# Side-chain substitutions in a minibinder against the anti-sigma F factor antagonist

The target was the bacterial anti-sigma F factor antagonist, a small protein that helps regulate sigma F during sporulation.

Target sequence: MKYEVQENCLTIFLPGELDHHNAEEIRKRSDYLIDQNHIRYVIFDFTDTTFMDSSGIGVIMGRYKRIYMLGGEVCAVHTSERMKKILTMSGVTRIMQIYEEDR

Starting minibinder, 93 residues: GLKDLLEDLAEVINEEFLPGEDPQMALGLIKNTVEFYVEAVKKGEEPMLPKEDVLYIIRRNAEFVISKSKSEENKEKLKEIIEKILEEIREVN

Co-folded model of the target and the binder:
């Protein structure tokens, strides 16, 4: 699991399948990084991600709620077309922008 | 039908899990996935996801709910209900 912090932005490089096997670790590590670095922007990087279950949705929702209370934003980048459809089915797109373009 | 099966699924999950817990989110995802698929087919439209992906989403989220259950009886009920839902989806045209 990879993380990158630059200024107040945390990038979380998600695994191939974001599910209940890895959700708790991501939750704990991102909470620590958010606090230590005064994070206000979270980027979920889906480059390697092909599936997500409700535990994964919970990770995204929890980070959204936490960052929203701090006045920040969360977004998703590098989503495949299939992953965008899964995110839409999950209802996550109502609260998180998905950026298609390179930047 | 699927509506009755989704209600049965909801009853088991609601009995064991509180509002806001991750298994409740899994219930919502399963319901949304089924409803989007069935509505598209009913309208004669191309579903957002192919049937194969719909079945996979349902199965994987059901596996999650089952893994969180503390009741062997509920695990068996969940498995039975999910298999019936999967079979009904396979037959949707």
């Amino acid at each position: 699991m990879k993380y990158e912090v630059q200024e107040n932005c945390l990038t979380i490089f998600l695994p191939g399948e974001l599910d209940h096997h890895n959700a708790e670790e991501i939750r704990k590590r991102s909470d620590y990084l958010i606090d230590q670095n005064h994070i206000r922007y979270v980027i979920f990087d889906f480059t390697d991600t092909t599936f997500m279950d409700s535990s994964g949705i919970g990770v995204i929702m929890g980070r959204y709620k936490r960052i929203y209370m701090l006045g920040g934003e969360v977004c998703a980048v590098h989503t495949s077309e299939r992953m965008k459809k899964i995110l839409t089915m999950s209802g996550v797109t109502r609260i998180m922008q998905i950026y298609e373009e390179d930047r | 039908g699927l509506k009755d099966l989704l209600e049965d699924l909801a009853e088991v999950i609601n009995e064991e899990f509180l509002p806001g817990e991750d298994p409740q989110m899994a219930l919502g995802l399963i319901k949304n996935t089924v409803e989007f698929y069935v509505e598209a087919v009913k309208k004669g439209e191309e579903p957002m996801l192919p049937k194969e992906d719909v079945l996979y989403i349902i199965r994987r989220n059901a596996e999650f709910v089952i893994s969180k259950s503390k009741s062997e009886e509920n695990k068996e009920k969940l498995k039975e209900i999910i298999e019936k839902i999967l079979e009904e989806i396979r037959e949707v045209n």

The site on the target included one helical stretch bearing Ser54, Ser55, Ile57, Gly58, Met61 and Lys65, and another bearing Arg82, Lys85, Ile86, Met89 and Ser90. Helical Arg27 and the loop residues Glu17, Asp19, His20, Phe51, Met52 and Asp53 completed it. The binder faced this surface with helices 2 and 3 and the loop between them.

All structures and binding outcomes here were computed predictions, and none was measured in an assay. Each variant was made from, and compared with, the best design so far, called the template.

## Phe64Val

Phe64Val, in binder helix 3, was predicted to stabilize binding and was carried forward. The phenylalanine had rested against target His20 and Ser55. Valine kept His20 and touched target Asp53, while Ser55 gained a hydrogen bond from binder Asp22. A smaller side chain may have let this polar patch settle more comfortably against the binder.

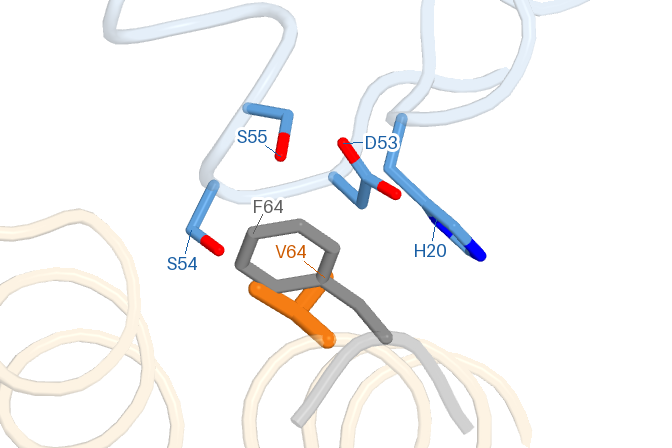
Phe64Val, with the old side chain in gray, the new one in orange, and target His20, Asp53, Ser54 and Ser55 in blue. Here and below, any dashes link polar atoms that lie close in one sampled model; the text counts only contacts that most of the models share.

## Asp53Tyr

Asp53Tyr, in binder helix 3, was predicted to make a far looser binder, and the template stayed. The aspartate had formed a salt bridge with target Arg82, whereas the tyrosine variant could not be placed reliably on the target. Loss of the charge pair was a likely cause, although the ring's bulk may have contributed.

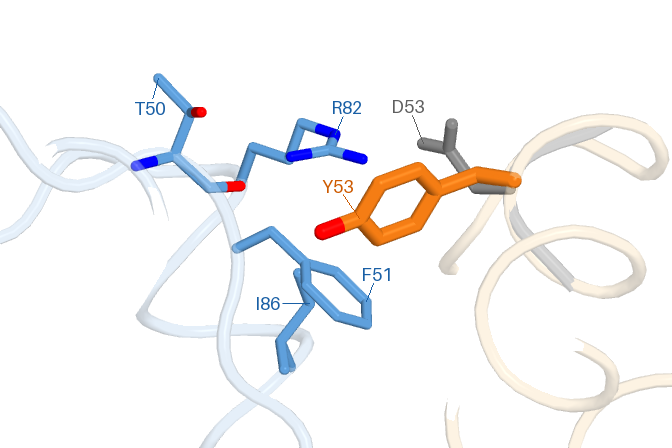
Binder Asp53Tyr, overlaid on the template's pose, with target Thr50, Phe51, Arg82 and Ile86.

## Arg60Asn

The modelled interface after Arg60Asn was much less stable, so the mutation was dropped. From binder helix 3, Arg60 had paired with both Glu17 and Asp19 of the target and lain against its Phe51. With asparagine, no dependable binding mode emerged. A short, neutral amide presumably could neither reach the two carboxylates nor balance their charge.

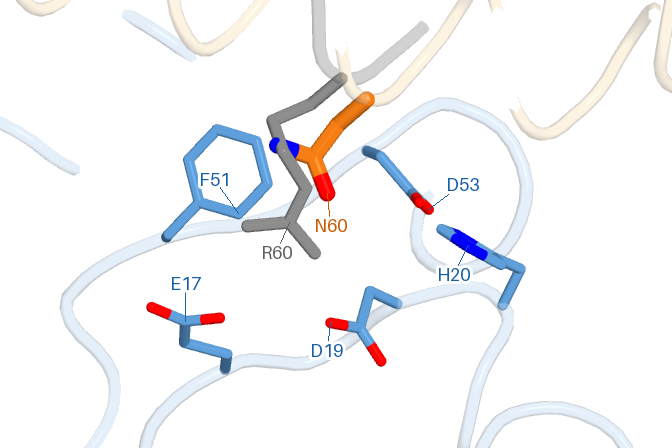
Arg60Asn with target Glu17, Asp19, His20, Phe51 and Asp53.

## Arg60Trp

Arg60Trp was computed to be strongly destabilizing for binding, and arginine was retained. The binder's position on the target again became uncertain. Tryptophan could in principle have covered target Phe51, but it had no charge to offer Glu17 and Asp19. Together with the asparagine result, this suggested that the position needed a long, positive side chain and that size alone was insufficient.

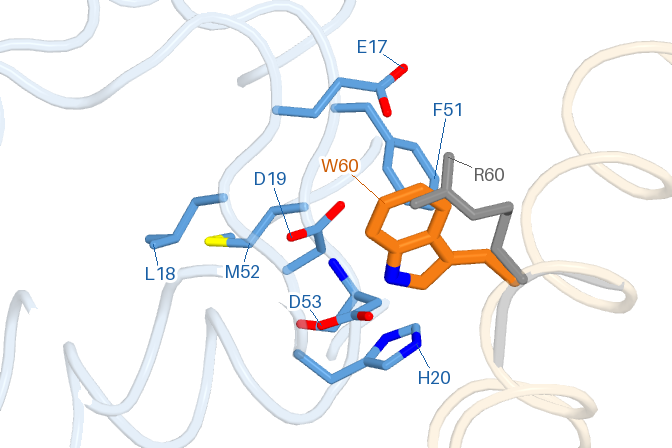
Arg60Trp, overlaid on the template's pose, with target residues including Glu17, Asp19, His20 and Phe51.

## Met25Tyr

Met25Tyr, in binder helix 2, gave a far tighter binder in the prediction and became the template. Methionine had covered target Ser54, Ile57 and Gly58. Tyrosine kept these contacts and extended to target Met61. Glycine leaves a helix surface open, and a flat ring plausibly covered that space well while reaching the methionine one turn further on.

Contacts seen in the starting design also returned: binder Asp22 paired with target Arg27, and binder Leu29 touched target Ile57.

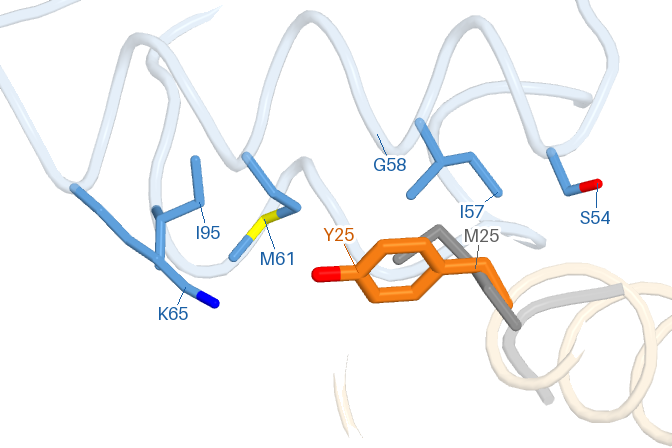
Met25Tyr with target Ser54, Ile57, Gly58, Met61, Lys65 and Ile95.

## Leu49Phe

After Leu49Phe, in the binder's connecting loop, the predicted interface was about as stable as before, and leucine stayed. Both side chains lay against target Lys85 and Met89. The ring also reached target Ile86, and binder Asn32 came into contact with Met89. These added contacts brought no evident benefit.

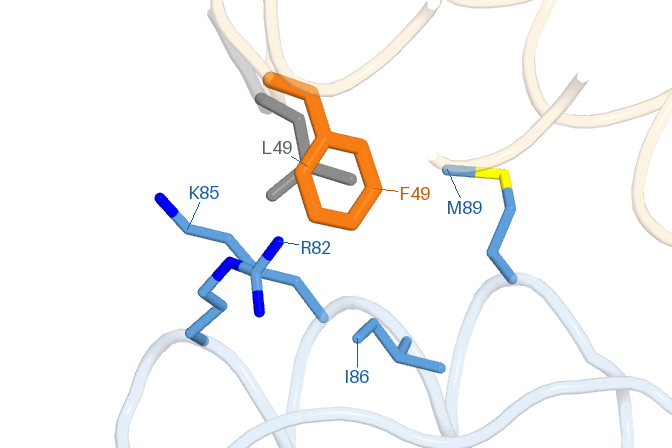
Leu49Phe with target Arg82, Lys85, Ile86 and Met89.

## Arg59Glu

Arg59Glu, in binder helix 3, was predicted to be roughly neutral for binding and was not adopted. Neither side chain made a persistent contact with the target. That probably explained why a full charge reversal was tolerated immediately beside the sensitive Arg60, since consecutive residues in a helix point in quite different directions.

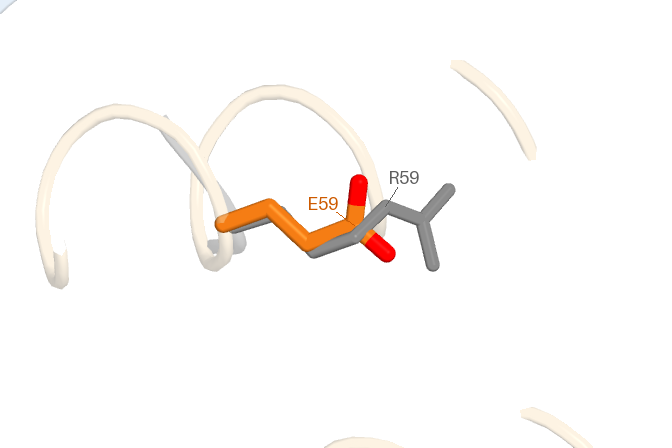
Arg59Glu, with no target residue near enough to be drawn.

## Leu49Val

Leu49Val left the modelled binder neither appreciably tighter nor looser, and the template was unchanged. Valine still reached target Lys85 and Met89, as leucine had, although the hydrogen bond from binder Tyr56 to target Glu17 disappeared. With valine, leucine and phenylalanine performing alike, this loop position appeared to accept hydrophobic residues of several sizes.

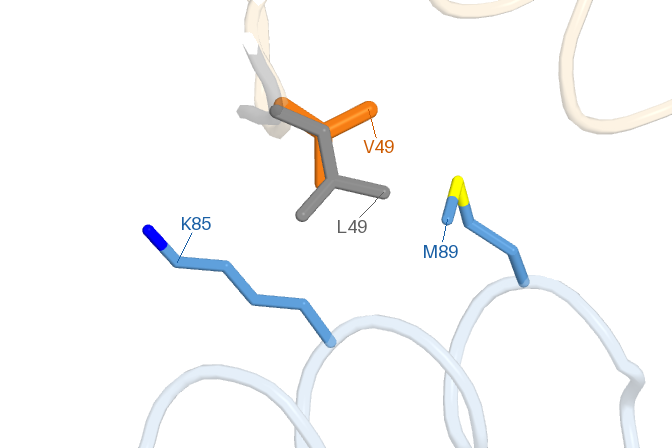
Leu49Val with target Lys85 and Met89.

## Asn61Thr

The computed interface after Asn61Thr, in binder helix 3, was far less stable, and asparagine was kept. It had sat against target Asp53 and hydrogen-bonded to both the backbone and the side chain of target Ser54. Threonine held no lasting contact, and a new backbone hydrogen bond between binder Asp22 and Ser54 did not compensate. The shorter, branched side chain probably could not reproduce the amide's reach and geometry.

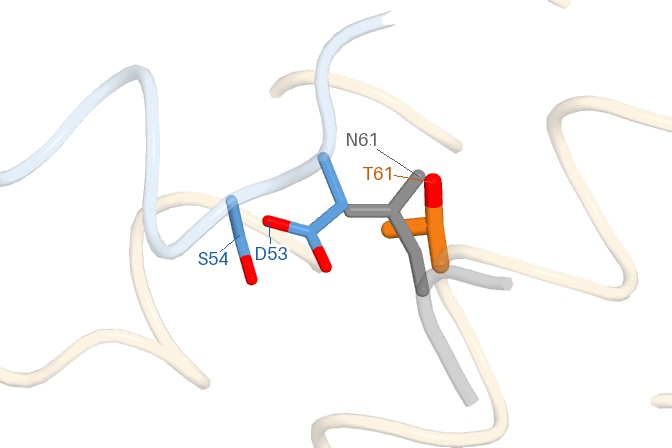
Asn61Thr with target Asp53 and Ser54.

## Tyr56Asn

Tyr56Asn, in binder helix 3, was predicted to destabilize binding severely and was set aside. Tyrosine had hydrogen-bonded to target Glu17 and leaned on target Phe51, while the asparagine variant had no well-defined placement. Because Leu49Val had lost that same hydrogen bond at little cost, the aromatic packing may have been the more important loss.

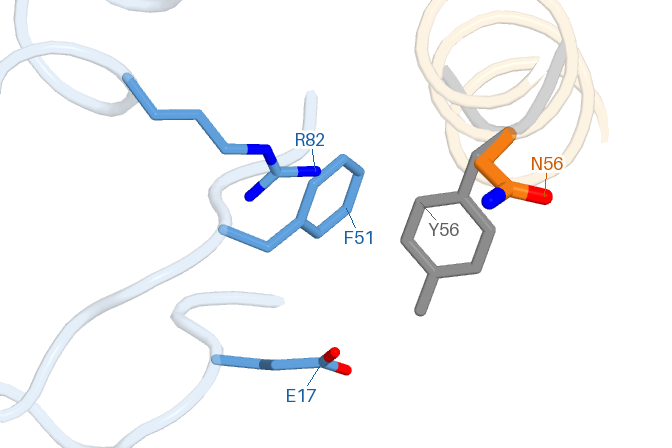
Tyr56Asn, overlaid on the template's pose, with target Glu17, Phe51 and Arg82.

## Ile57Arg

Ile57Arg, in binder helix 3, yielded a much looser binder by prediction and was not kept. The isoleucine had only grazed target Phe51 and Ile86, yet with arginine no convincing complex was obtained. A long, charged side chain was probably hard to accommodate beside these hydrophobic residues, especially with target Arg82 and Lys85 nearby. Light contact thus did not mean that a position was free to change.

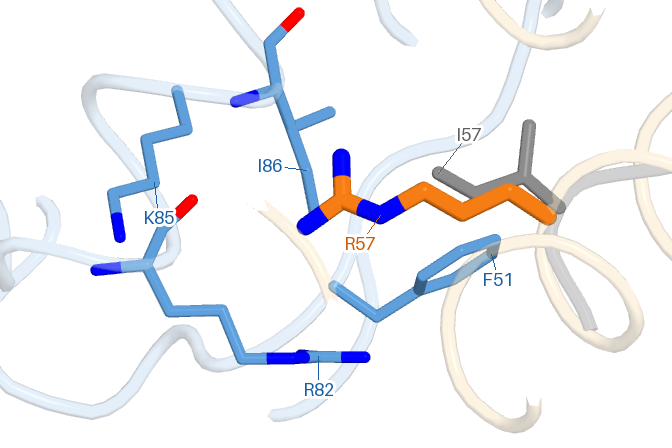
Binder Ile57Arg, overlaid on the template's pose, with target Phe51, Arg82, Lys85 and Ile86.

## Leu29Phe

With Leu29Phe, in binder helix 2, the predicted interface was more stable, and this variant became the template. Phenylalanine preserved leucine's contacts with target Ile57, Met89 and Ser90 and added target Asp53. The ring seemed to fill the space between the two helical stretches more completely.

Elsewhere, binder Ile57 closed onto target Phe51. In the binder loop, Met48 lost its backbone hydrogen bond to target Lys85, and Leu49 lost touch with target Met89.

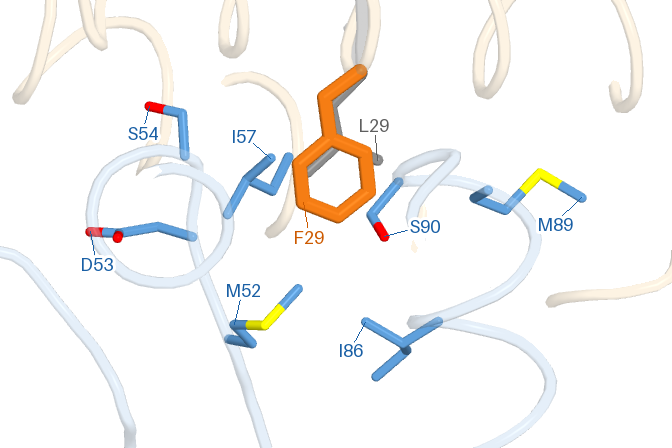
Leu29Phe with target residues including Asp53, Ile57, Met89 and Ser90.

## Ala26Gln

Ala26Gln, in binder helix 2, was computed to be highly destabilizing for binding, so alanine remained. Its methyl group had just brushed target Ser54, and the glutamine variant found no reliable orientation. Alanine probably suited this spot because the two proteins approached too closely to admit a longer side chain.

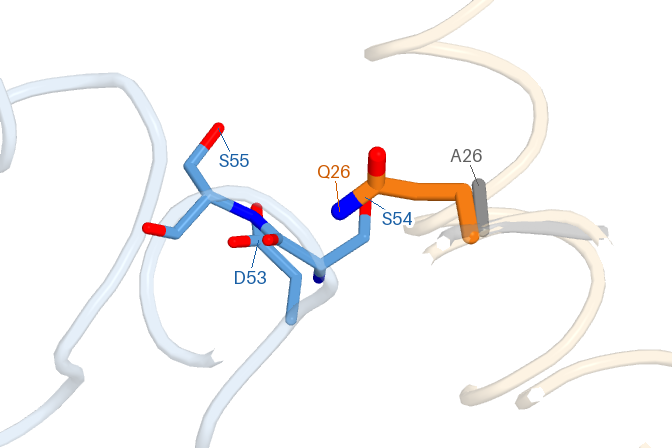
Ala26Gln, overlaid on the template's pose, with target Asp53, Ser54 and Ser55.

## Tyr25Arg

Tyr25Arg was predicted to loosen binding greatly, and tyrosine stayed. Arginine still covered target Ser54, Ile57 and Gly58 but, like the original methionine, missed Met61. Binder Asp22 lost its salt bridge to target Arg27, and binder Ile57 left target Phe51. Renewed contacts from binder Met48 to target Lys85 and from binder Val64 to target His20 did not offset this. The largely nonpolar patch apparently preferred a ring to a flexible chain.

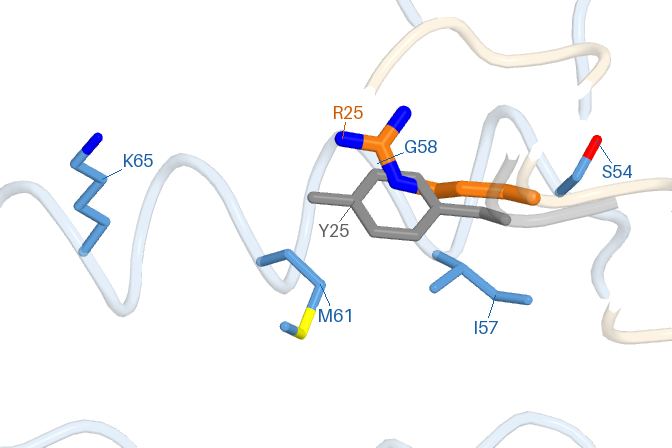
Tyr25Arg with target Ser54, Ile57, Gly58, Met61 and Lys65.

## Phe29Ser

The modelled interface after Phe29Ser was far less stable, and the mutation was discarded. Where phenylalanine had spanned target Asp53, Ile57, Met89 and Ser90, serine left the binder without a trustworthy placement. So small and polar a residue presumably left a hydrophobic space unfilled.

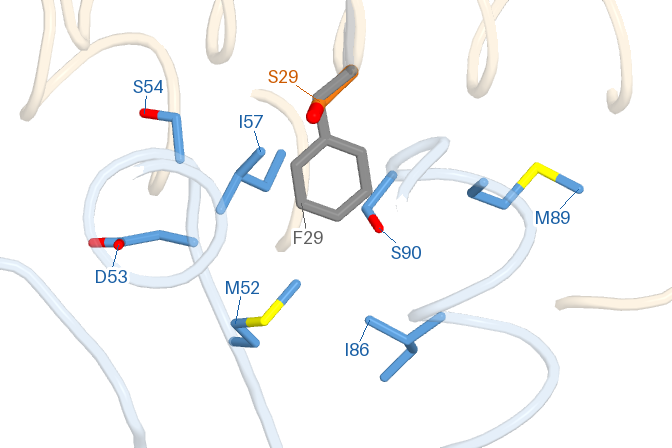
Phe29Ser, overlaid on the template's pose, with target residues including Asp53, Ile57, Met89 and Ser90.

## Phe29Ile

Phe29Ile was predicted to be strongly destabilizing for binding, and phenylalanine was retained. Isoleucine touched target Ser54 and Ser90 but lost target Asp53, Ile57 and Met89. The binder loop recovered the contacts it had given up with Leu29Phe, while binder Ile57 parted from target Phe51. Hydrophobicity alone seemed insufficient: leucine and phenylalanine had both reached target Ile57 and Met89, which isoleucine, branched close to the backbone, did not.

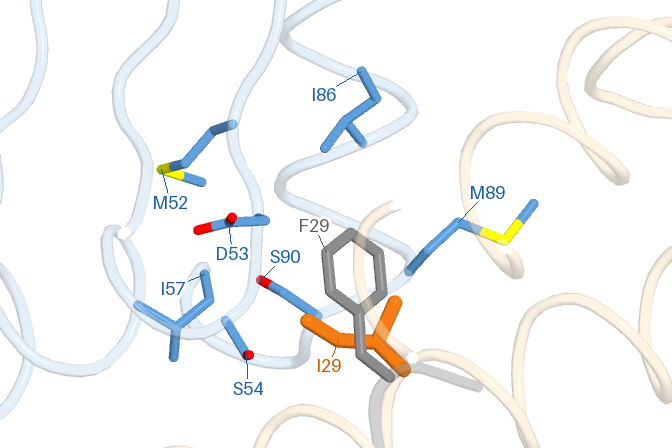
Phe29Ile with target residues including Asp53, Ser54, Ile57, Met89 and Ser90.

## Met48Phe

Met48Phe, in the binder loop, left predicted binding about as tight as the template's and was not carried forward. Phenylalanine kept methionine's contacts with target Lys85 and Met89 and added target Thr88. As at binder position 49, a larger ring touched more of the target without a clear gain.

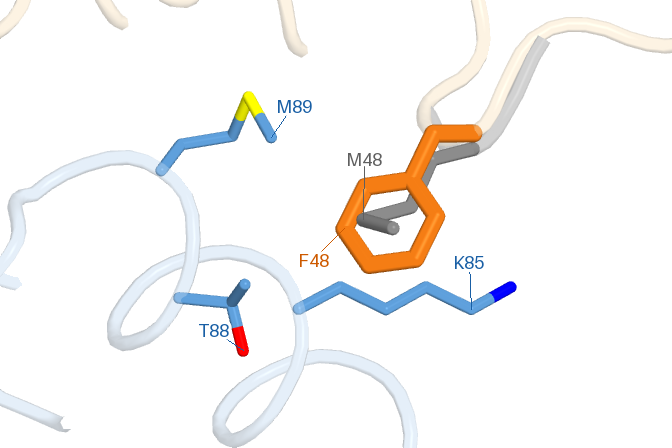
Met48Phe with target Lys85, Thr88 and Met89.

## Phe64Val + Met25Tyr + Leu29Phe

The highest-ranked design in the series carried Phe64Val + Met25Tyr + Leu29Phe. Its predicted binding was far better than that of the start, and its interface was modelled with confidence.

Final sequence: GLKDLLEDLAEVINEEFLPGEDPQYALGFIKNTVEFYVEAVKKGEEPMLPKEDVLYIIRRNAEVVISKSKSEENKEKLKEIIEKILEEIREVN

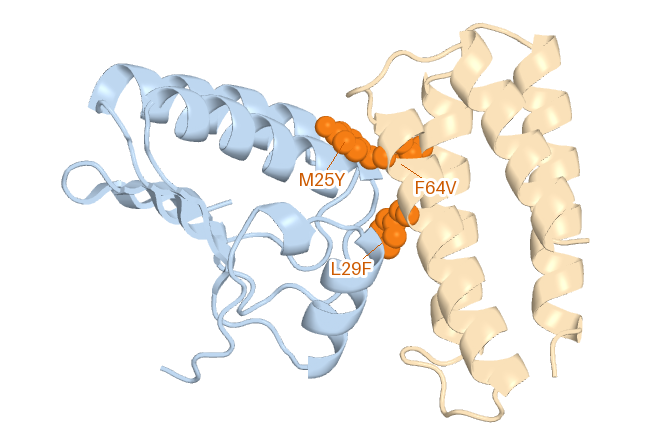
The whole final complex, with the target in pale blue, the binder in pale orange, and binder Tyr25, Phe29 and Val64 as orange spheres.

## What this target wanted from a binder

On binder helix 2, the predictions favored two aromatic residues: Tyr25 across target Ser54, Ile57, Gly58 and Met61, and Phe29 between target Ile57 and Met89. Alanine suited position 26. In the final model, binder Asp22 engaged target Arg27 and Ser55, and binder Asn32 and Phe36 met target Met89, although none of these three was varied.

On binder helix 3, they favored matched charges and hydrogen bonds: Asp53 for target Arg82, Arg60 for target Glu17 and Asp19, and Asn61 for target Ser54. They also favored aromatic Tyr56 and nonpolar Ile57 against target Phe51, and valine over phenylalanine at binder position 64.

Binder positions 48 and 49 tolerated the hydrophobic replacements tried, and position 59 tolerated a charge reversal. The predictions argued against removing the binder's charges at 53 or 60, shortening the side chains at 56 or 61, placing arginine at 25 or 57, enlarging 26, or putting a small or beta-branched residue at 29.